# Nanobody changes at the surface of a RelE/ParE family toxin

The target is a type II toxin-antitoxin system RelE/ParE family toxin from Chloroflexota.

Target sequence, possibly one domain of the protein: MTAFQLKIDASVRKRFRHIHPKHAAQIVRRLRMLKTDPRPHNSIKLKGTKSAYRLTAGEYRILYEIDYDAHVVTVFRIMHRGEGY

Starting nanobody, numbered sequentially rather than by an antibody scheme: QVQLVETGGGLVQAGGSLRLSCAASGSNISIYSMGWFRQAPGKEREFVATITFPESKTYYADSVKGRFTISRDNGKNMVYLQMHSLKPEDTAIYYCAAQLFGLGLAARDYDYWGQGTQVTVSS

Modelled complex:
Amino acid sequence: MTAFQLKIDASVRKRFRHIHPKHAAQIVRRLRMLKTDPRPHNSIKLKGTKSAYRLTAGEYRILYEIDYDAHVVTVFRIMHRGEGY
Amino acid sequence: QVQLVETGGGLVQAGGSLRLSCAASGSNISIYSMGWFRQAPGKEREFVATITFPESKTYYADSVKGRFTISRDNGKNMVYLQMHSLKPEDTAIYYCAAQLFGLGLAARDYDYWGQGTQVTVSS
Repeated sequence: MTAFQLKIDASVRKRFRHIHPKHAAQIVRRLRMLKTDPRPHNSIKLKGTKSAYRLTAGEYRILYEIDYDAHVVTVFRIMHRGEGY
Repeated sequence: QVQLVETGGGLVQAGGSLRLSCAASGSNISIYSMGWFRQAPGKEREFVATITFPESKTYYADSVKGRFTISRDNGKNMVYLQMHSLKPEDTAIYYCAAQLFGLGLAARDYDYWGQGTQVTVSS
């Protein structure tokens, strides 16, 4: 199985720098998993999207898109579970 | 933005020791994977060592295993490279680098770089 390249949007990088290390650790572990399995069992496809997904990492949610042809996963948002949509 | 500044380079005889320091500012490095790279004249920048976030696992290039030790002090926002049993082939400019998320060991995986510090090991 070919590993996926993980691309992290600038807004996500900016948000992540302010996340407490305990939560940041949980997010990083999930992000690394996406490189080898972009559709883990607990990933949920976002309704109304072609290829966007949500994955829970502790108290945070990771929103990402998969490009199977390019073998790229793009993380475009991280949000606290208590945040409204 | 994190800024990285290396110190501790210099001239040392073969068999000697040096400790390189990397001072970070602009962001707390506790959530970064940190690394050391080096570049000898006419050669590509090569991986030396990394200490990961969140596991704090260390990885070393085969050429330095057993001789070099990477460590970090998150409270002081510092990363160190302790070098022992130095050889002439260790002569290079040494760079501190940081990456968010710890996605790889190649130079292209690192987002932030210091200016480098020269280490010269005389035979």

All structures and outcomes here are computed predictions, and none has been tested experimentally.

## CDR3 and CDR1 around target F16

For the F101H variant, binding to the target probably deteriorates sharply. In the parent sequence, the design being changed, F101 of CDR3 packs against target I8, R13, F16 and L31, and its backbone hydrogen-bonds to target R32. The variant has no reliable pose, but a smaller, more polar ring plausibly suits this largely hydrophobic patch poorly.

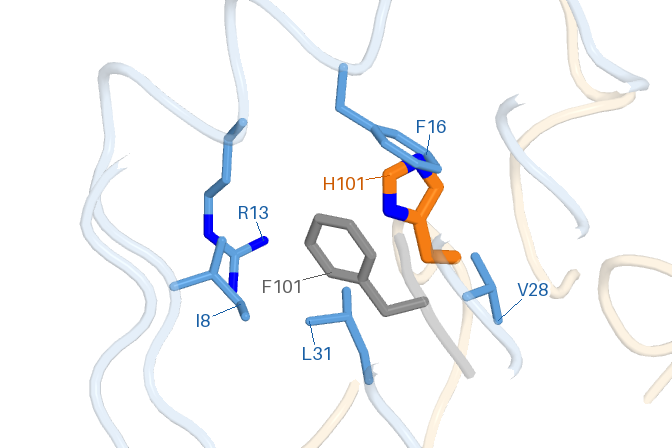
F101H laid onto the parent's pose near target I8, R13, F16, V28 and L31, with the old side chain gray, the new one orange and target residues blue. The close-ups each come from a single predicted structure, whose polar contacts are dashed; the discussion ignores those that don't recur across predictions.

The predicted verdict on L100F is reduced binding. L100, also in CDR3, rests on target R13 and F16. Phenylalanine keeps both and reaches target R17, but the neighboring binder F101 loses its packing on R13. The bulkier ring may gain its contact at that neighbor's expense.

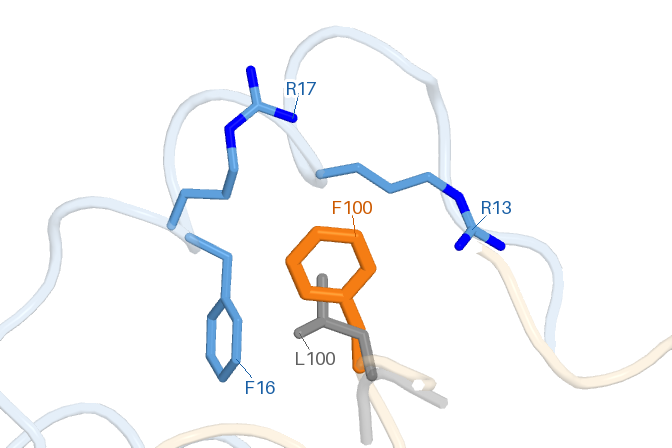
L100F with target R13, F16 and R17.

Introduced into this binder, I31P is a predicted setback for binding. I31 of CDR1 lies against target F16, R17, P21 and A24, and the proline variant cannot be placed with confidence. Proline has less reach and restricts the backbone, either of which could spoil the fit.

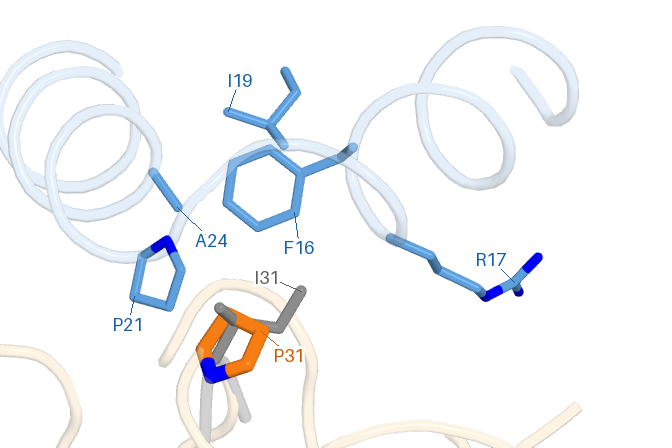
I31P with target F16, R17, I19, P21 and A24.

Per the model, binding after F101W moves downward relative to the parent sequence. The drop is smaller than with histidine, though again there is no dependable pose. Tryptophan retains much of the hydrophobic character but may be too large for the space between target I8, F16 and L31.

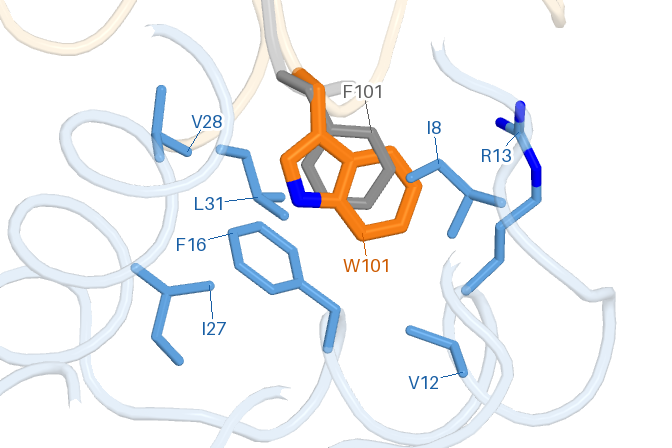
F101W with target I8, V12, R13, F16, I27, V28 and L31.

## CDR1 and CDR2 along the target's helices

For the S30I+L105P variant, binding probably improves. S30 of CDR1 only grazes target P21, whereas isoleucine packs against it, a natural pairing of two nonpolar side chains. Position 105 in CDR3 makes no consistent target contact as either leucine or proline. The new packing is the visible explanation, but proline could also help by stiffening the loop, and the two effects are not separated. Both changes carry forward into the parent sequence.

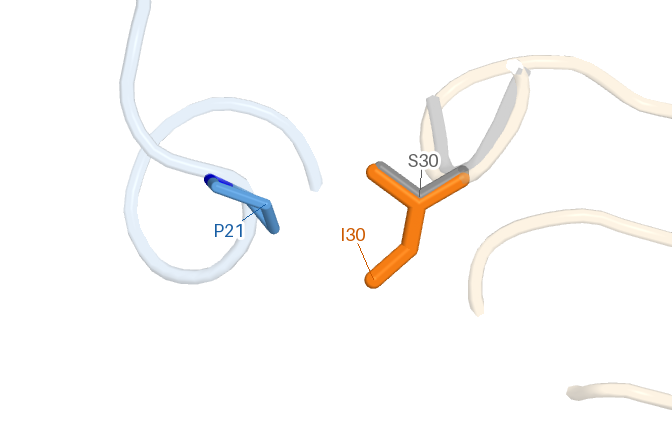
S30I with target P21.

The computed verdict on E55D is essentially unchanged binding. E55 of CDR2 forms a salt bridge with target R32, and the shorter aspartate pairs with both R29 and R32. Either acid seems to suit these arginines, and the extra bridge brings no evident gain, so E55 stays.

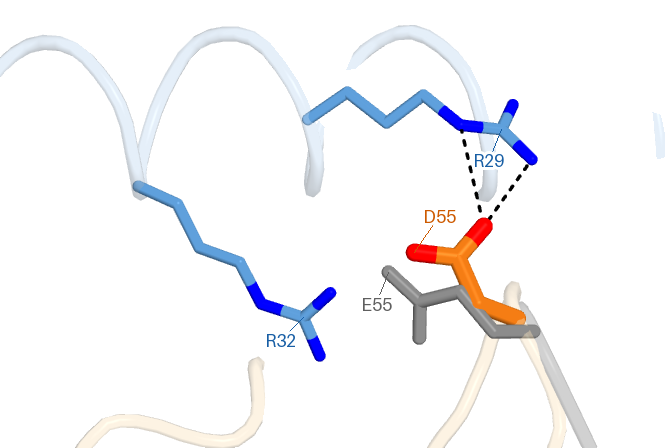
E55D with target R29 and R32.

Y32L+P54I is expected to be a major setback for binding. In the parent, Y32 of CDR1 just brushes target R17, while P54 of CDR2 sits on target A25, V28 and R29. No trustworthy pose emerges for the variant. Losing the aromatic ring could matter, as could losing the proline's compact shape and backbone constraint, so neither change can be singled out.

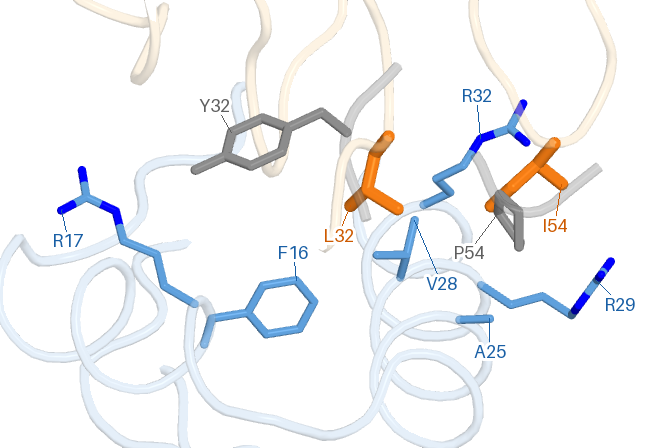
Y32L+P54I with target F16, R17, A25, V28, R29 and R32.

Modelled binding after I31V+D111S falls below that of the parent sequence. Valine, one carbon smaller than isoleucine, still meets target F16, P21 and A24 but no longer packs on R17. In CDR3, serine gives up the salt bridge between D111 and target R13, leaving only a glancing contact. Each change removes an interaction with an arginine, and either or both could explain the decline.

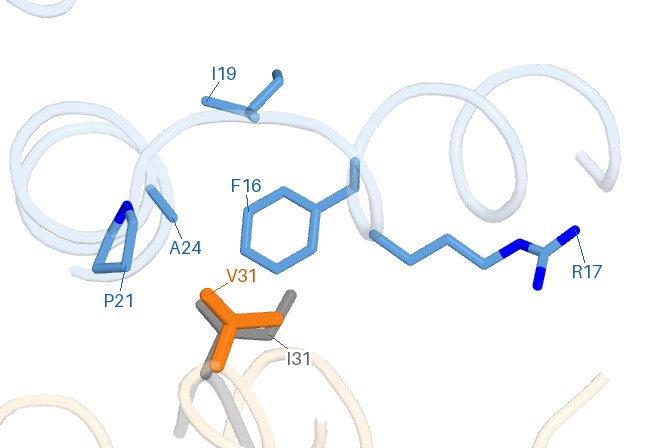
I31V with target F16, R17, I19, P21 and A24.

For the Y32D+F53W variant, binding probably deteriorates severely. F53 of CDR2 normally covers target P21, A24, A25 and V28, with a backbone hydrogen bond to target R32. The variant's placement is uncertain. Tryptophan may overfill that surface of small side chains, while aspartate removes the ring beside target R17, and this pair does not show which matters more.

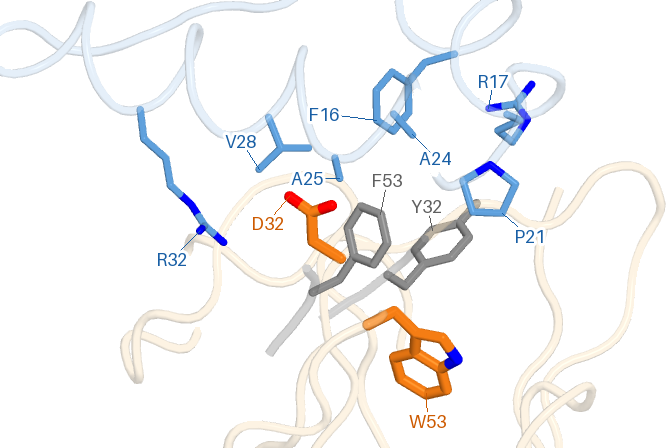
Y32D+F53W laid onto the parent's pose near target F16, R17, P21, A24, A25, V28 and R32.

## The patch at target R13 and R17

The predicted verdict on L100E is weaker binding. Glutamate still packs on target R13 and forms salt bridges with R13 and R17, and binder L103 picks up a contact with target L31. However, leucine's packing on target F16 is gone. Apparently, pairing with the arginines does not make up for a leucine that fits against F16.

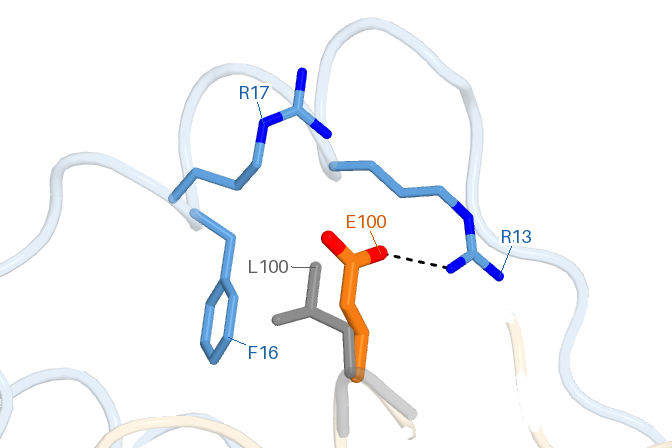
L100E with target R13, F16 and R17.

Introduced into this binder, Y32W is a predicted improvement for binding. Where tyrosine makes only marginal contact with target R17, tryptophan packs against it, and a broad indole ring is a good partner for arginine's long chain and flat, charged tip. Elsewhere, binder N28 gains hydrogen bonds to the backbone of target R17 and I19, and binder E55 adds a salt bridge to target R29. Some of the benefit may therefore come from the surrounding loops settling differently. W32 joins the parent sequence.

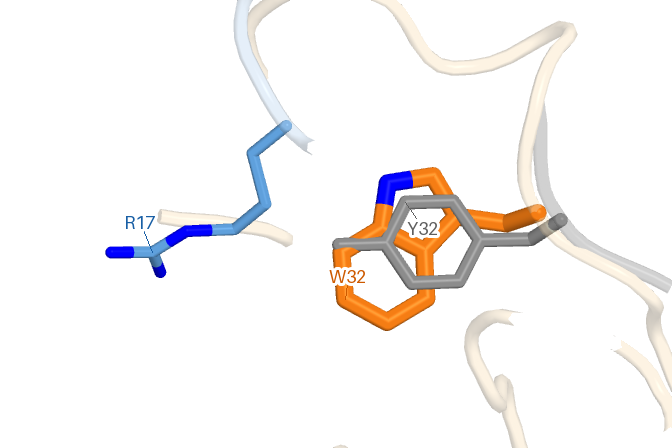
Y32W with target R17.

Per the model, binding after L100V drops far below that of the new parent sequence. By now L100 packs on target R17 as well as R13 and F16. Valine yields no convincing pose, and being shorter and branched next to the backbone, it may be unable to span them. With phenylalanine and glutamate also faring worse, the position seems to need leucine's shape as well as its hydrophobicity.

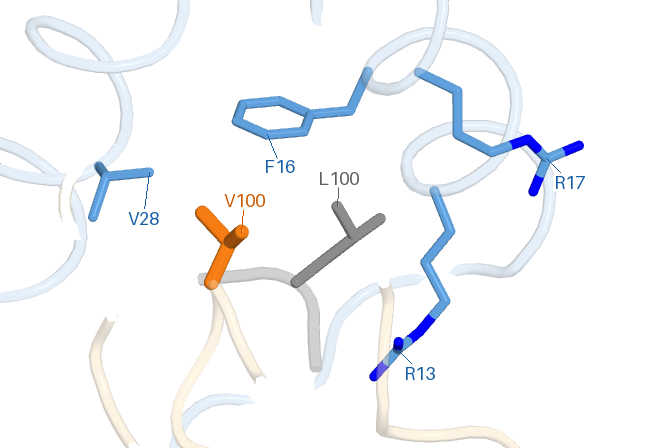
L100V with target R13, F16, R17 and V28.

For the W32D variant, binding probably deteriorates greatly. The indole that lies on target R17 is removed, and the complex is no longer modelled with confidence. An acid beside an arginine might look attractive, but the single changes here suggest that a large packing surface is worth more than an opposite charge.

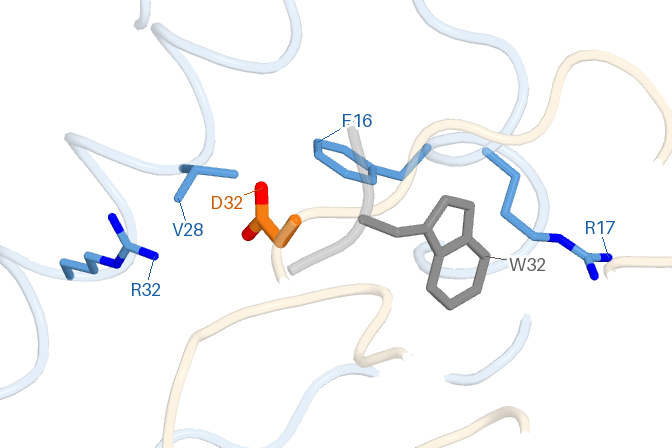
W32D laid onto the parent's pose near target F16, R17, V28 and R32.

## The nonpolar contacts across the CDRs

The computed verdict on I30L+I31W is much reduced binding. In the parent, these two isoleucines share target P21, and I31 also meets target F16, R17 and A24. The variant lacks a reliable pose. Crowding by tryptophan is a reasonable guess, although the altered branching at position 30 may contribute too.

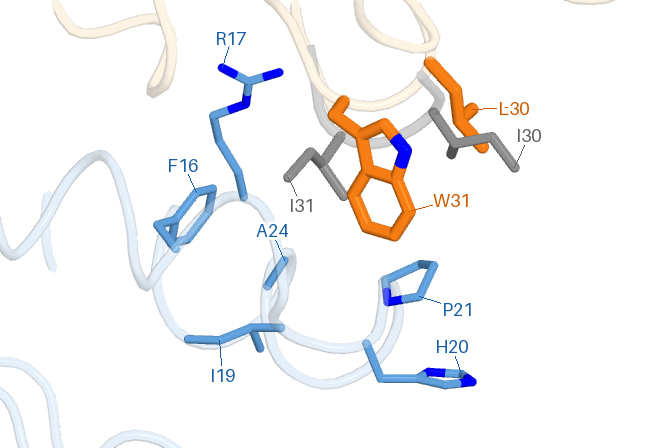
I30L+I31W with target F16, R17, I19, H20, P21 and A24.

F101E+G102Q is predicted to be a large setback for binding. Glutamate puts a charge in place of the ring that contacts target I8, F16 and L31. Glutamine replaces a glycine that only skims target R32 but may give CDR3 a backbone shape it needs. With no firm pose and two simultaneous changes, both explanations remain open.

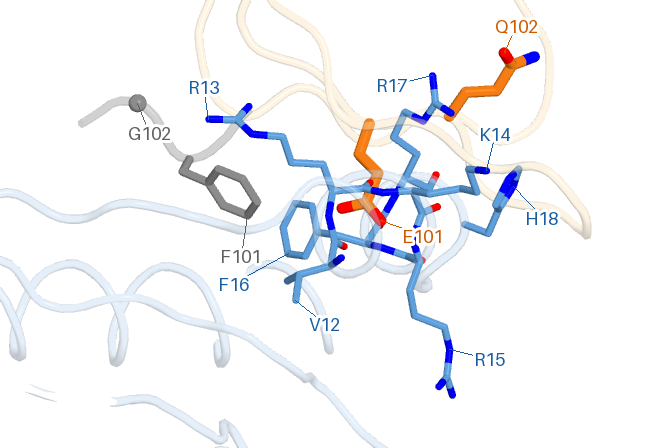
F101E+G102Q laid onto the parent's pose near target V12, R13, K14, R15, F16, R17 and H18.

Modelled binding after P54Y moves steeply downward from the parent sequence. Proline fits against target A25, V28 and R29, while the tyrosine variant finds no well-defined position on the target. This change stands alone, so it points directly to position 54, where proline probably supplies both a close fit and the bend of CDR2.

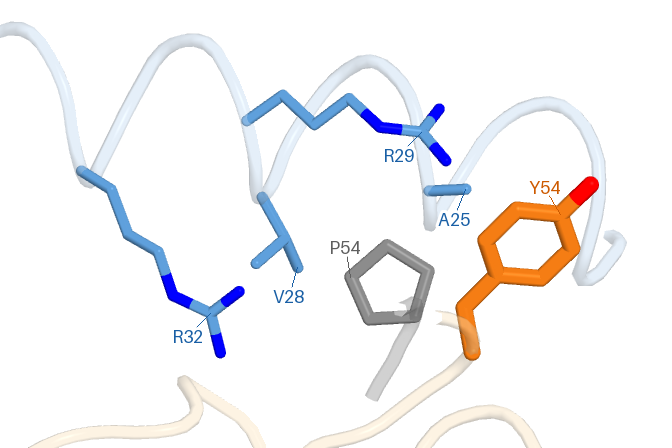
P54Y laid onto the parent's pose near target A25, V28, R29 and R32.

For the F53W+P54T variant, binding probably suffers badly. Both CDR2 residues that cover target A25 and V28 are replaced, and the resulting pose is unreliable. Tryptophan adds bulk, and threonine trades the rigid proline ring for a polar side chain. F53W appears only in pairs, so its own cost is unknown.

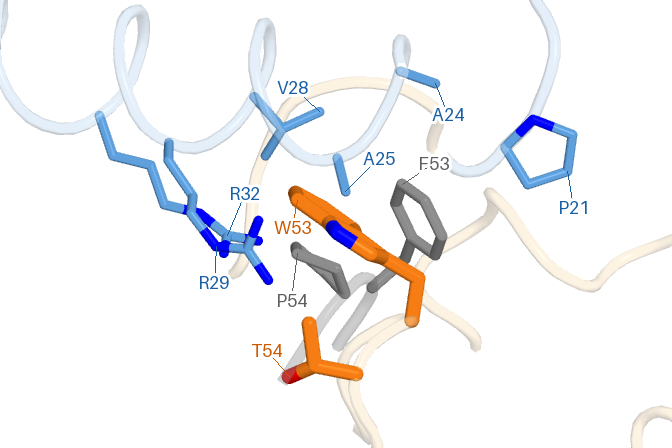
F53W+P54T laid onto the parent's pose near target P21, A24, A25, V28, R29 and R32.

The predicted verdict on F101Y is greatly reduced binding. Tyrosine keeps the packing on target I8 and L31 and the backbone hydrogen bond to target R32, but loses target R13 and F16. Binder L103 gains a contact with target R32, which does not compensate. The added hydroxyl probably shifts the ring, consistent with a site that has little tolerance for extra size or polarity.

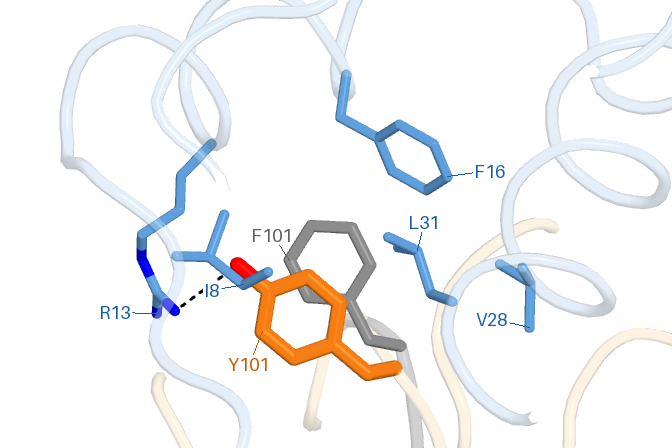
F101Y with target I8, R13, F16, V28 and L31.

## The whole interface

The best design overall carries S30I+Y32W+L105P. It is predicted to bind far better than the starting nanobody, with moderate confidence in the modelled interface.

Final sequence: QVQLVETGGGLVQAGGSLRLSCAASGSNIIIWSMGWFRQAPGKEREFVATITFPESKTYYADSVKGRFTISRDNGKNMVYLQMHSLKPEDTAIYYCAAQLFGLGPAARDYDYWGQGTQVTVSS

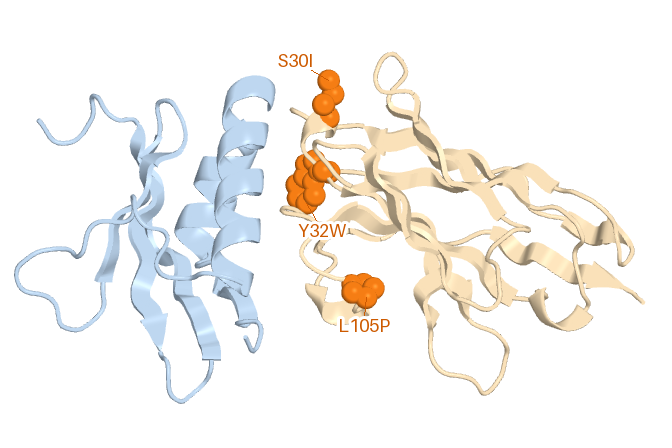
The final complex, with the target pale blue, the binder pale orange and the side chains that differ from the start shown as orange spheres.

The predictions favor a closely fitted nonpolar core. In CDR3, that means phenylalanine at 101 against target I8, R13, F16 and L31, and leucine at 100 across target R13, F16 and R17. CDR1 supplies isoleucine at 31 between target F16 and A24. In CDR2, F53 and P54 cover the helical face around target A25 and V28, with the evidence clearer for the proline.

At the edges, the predictions favor turning light contacts into real packing: tryptophan at 32 on target R17, and isoleucine at 30 on target P21, though the latter is seen only together with P105. Polar contacts complete the interface. Binder D111 pairs with target R13, and either acid at 55 can pair with target R29 and R32. Binder N28 hydrogen-bonds to the backbone of target R17 and I19, Y112 to target R17, and the L103 backbone to target K35.

The predictions argue against enlarging or shrinking the core side chains, adding polarity at 101, or replacing the proline at 54. They also disfavor trading packing at 32 or 100 for an acid, even with target arginines close by.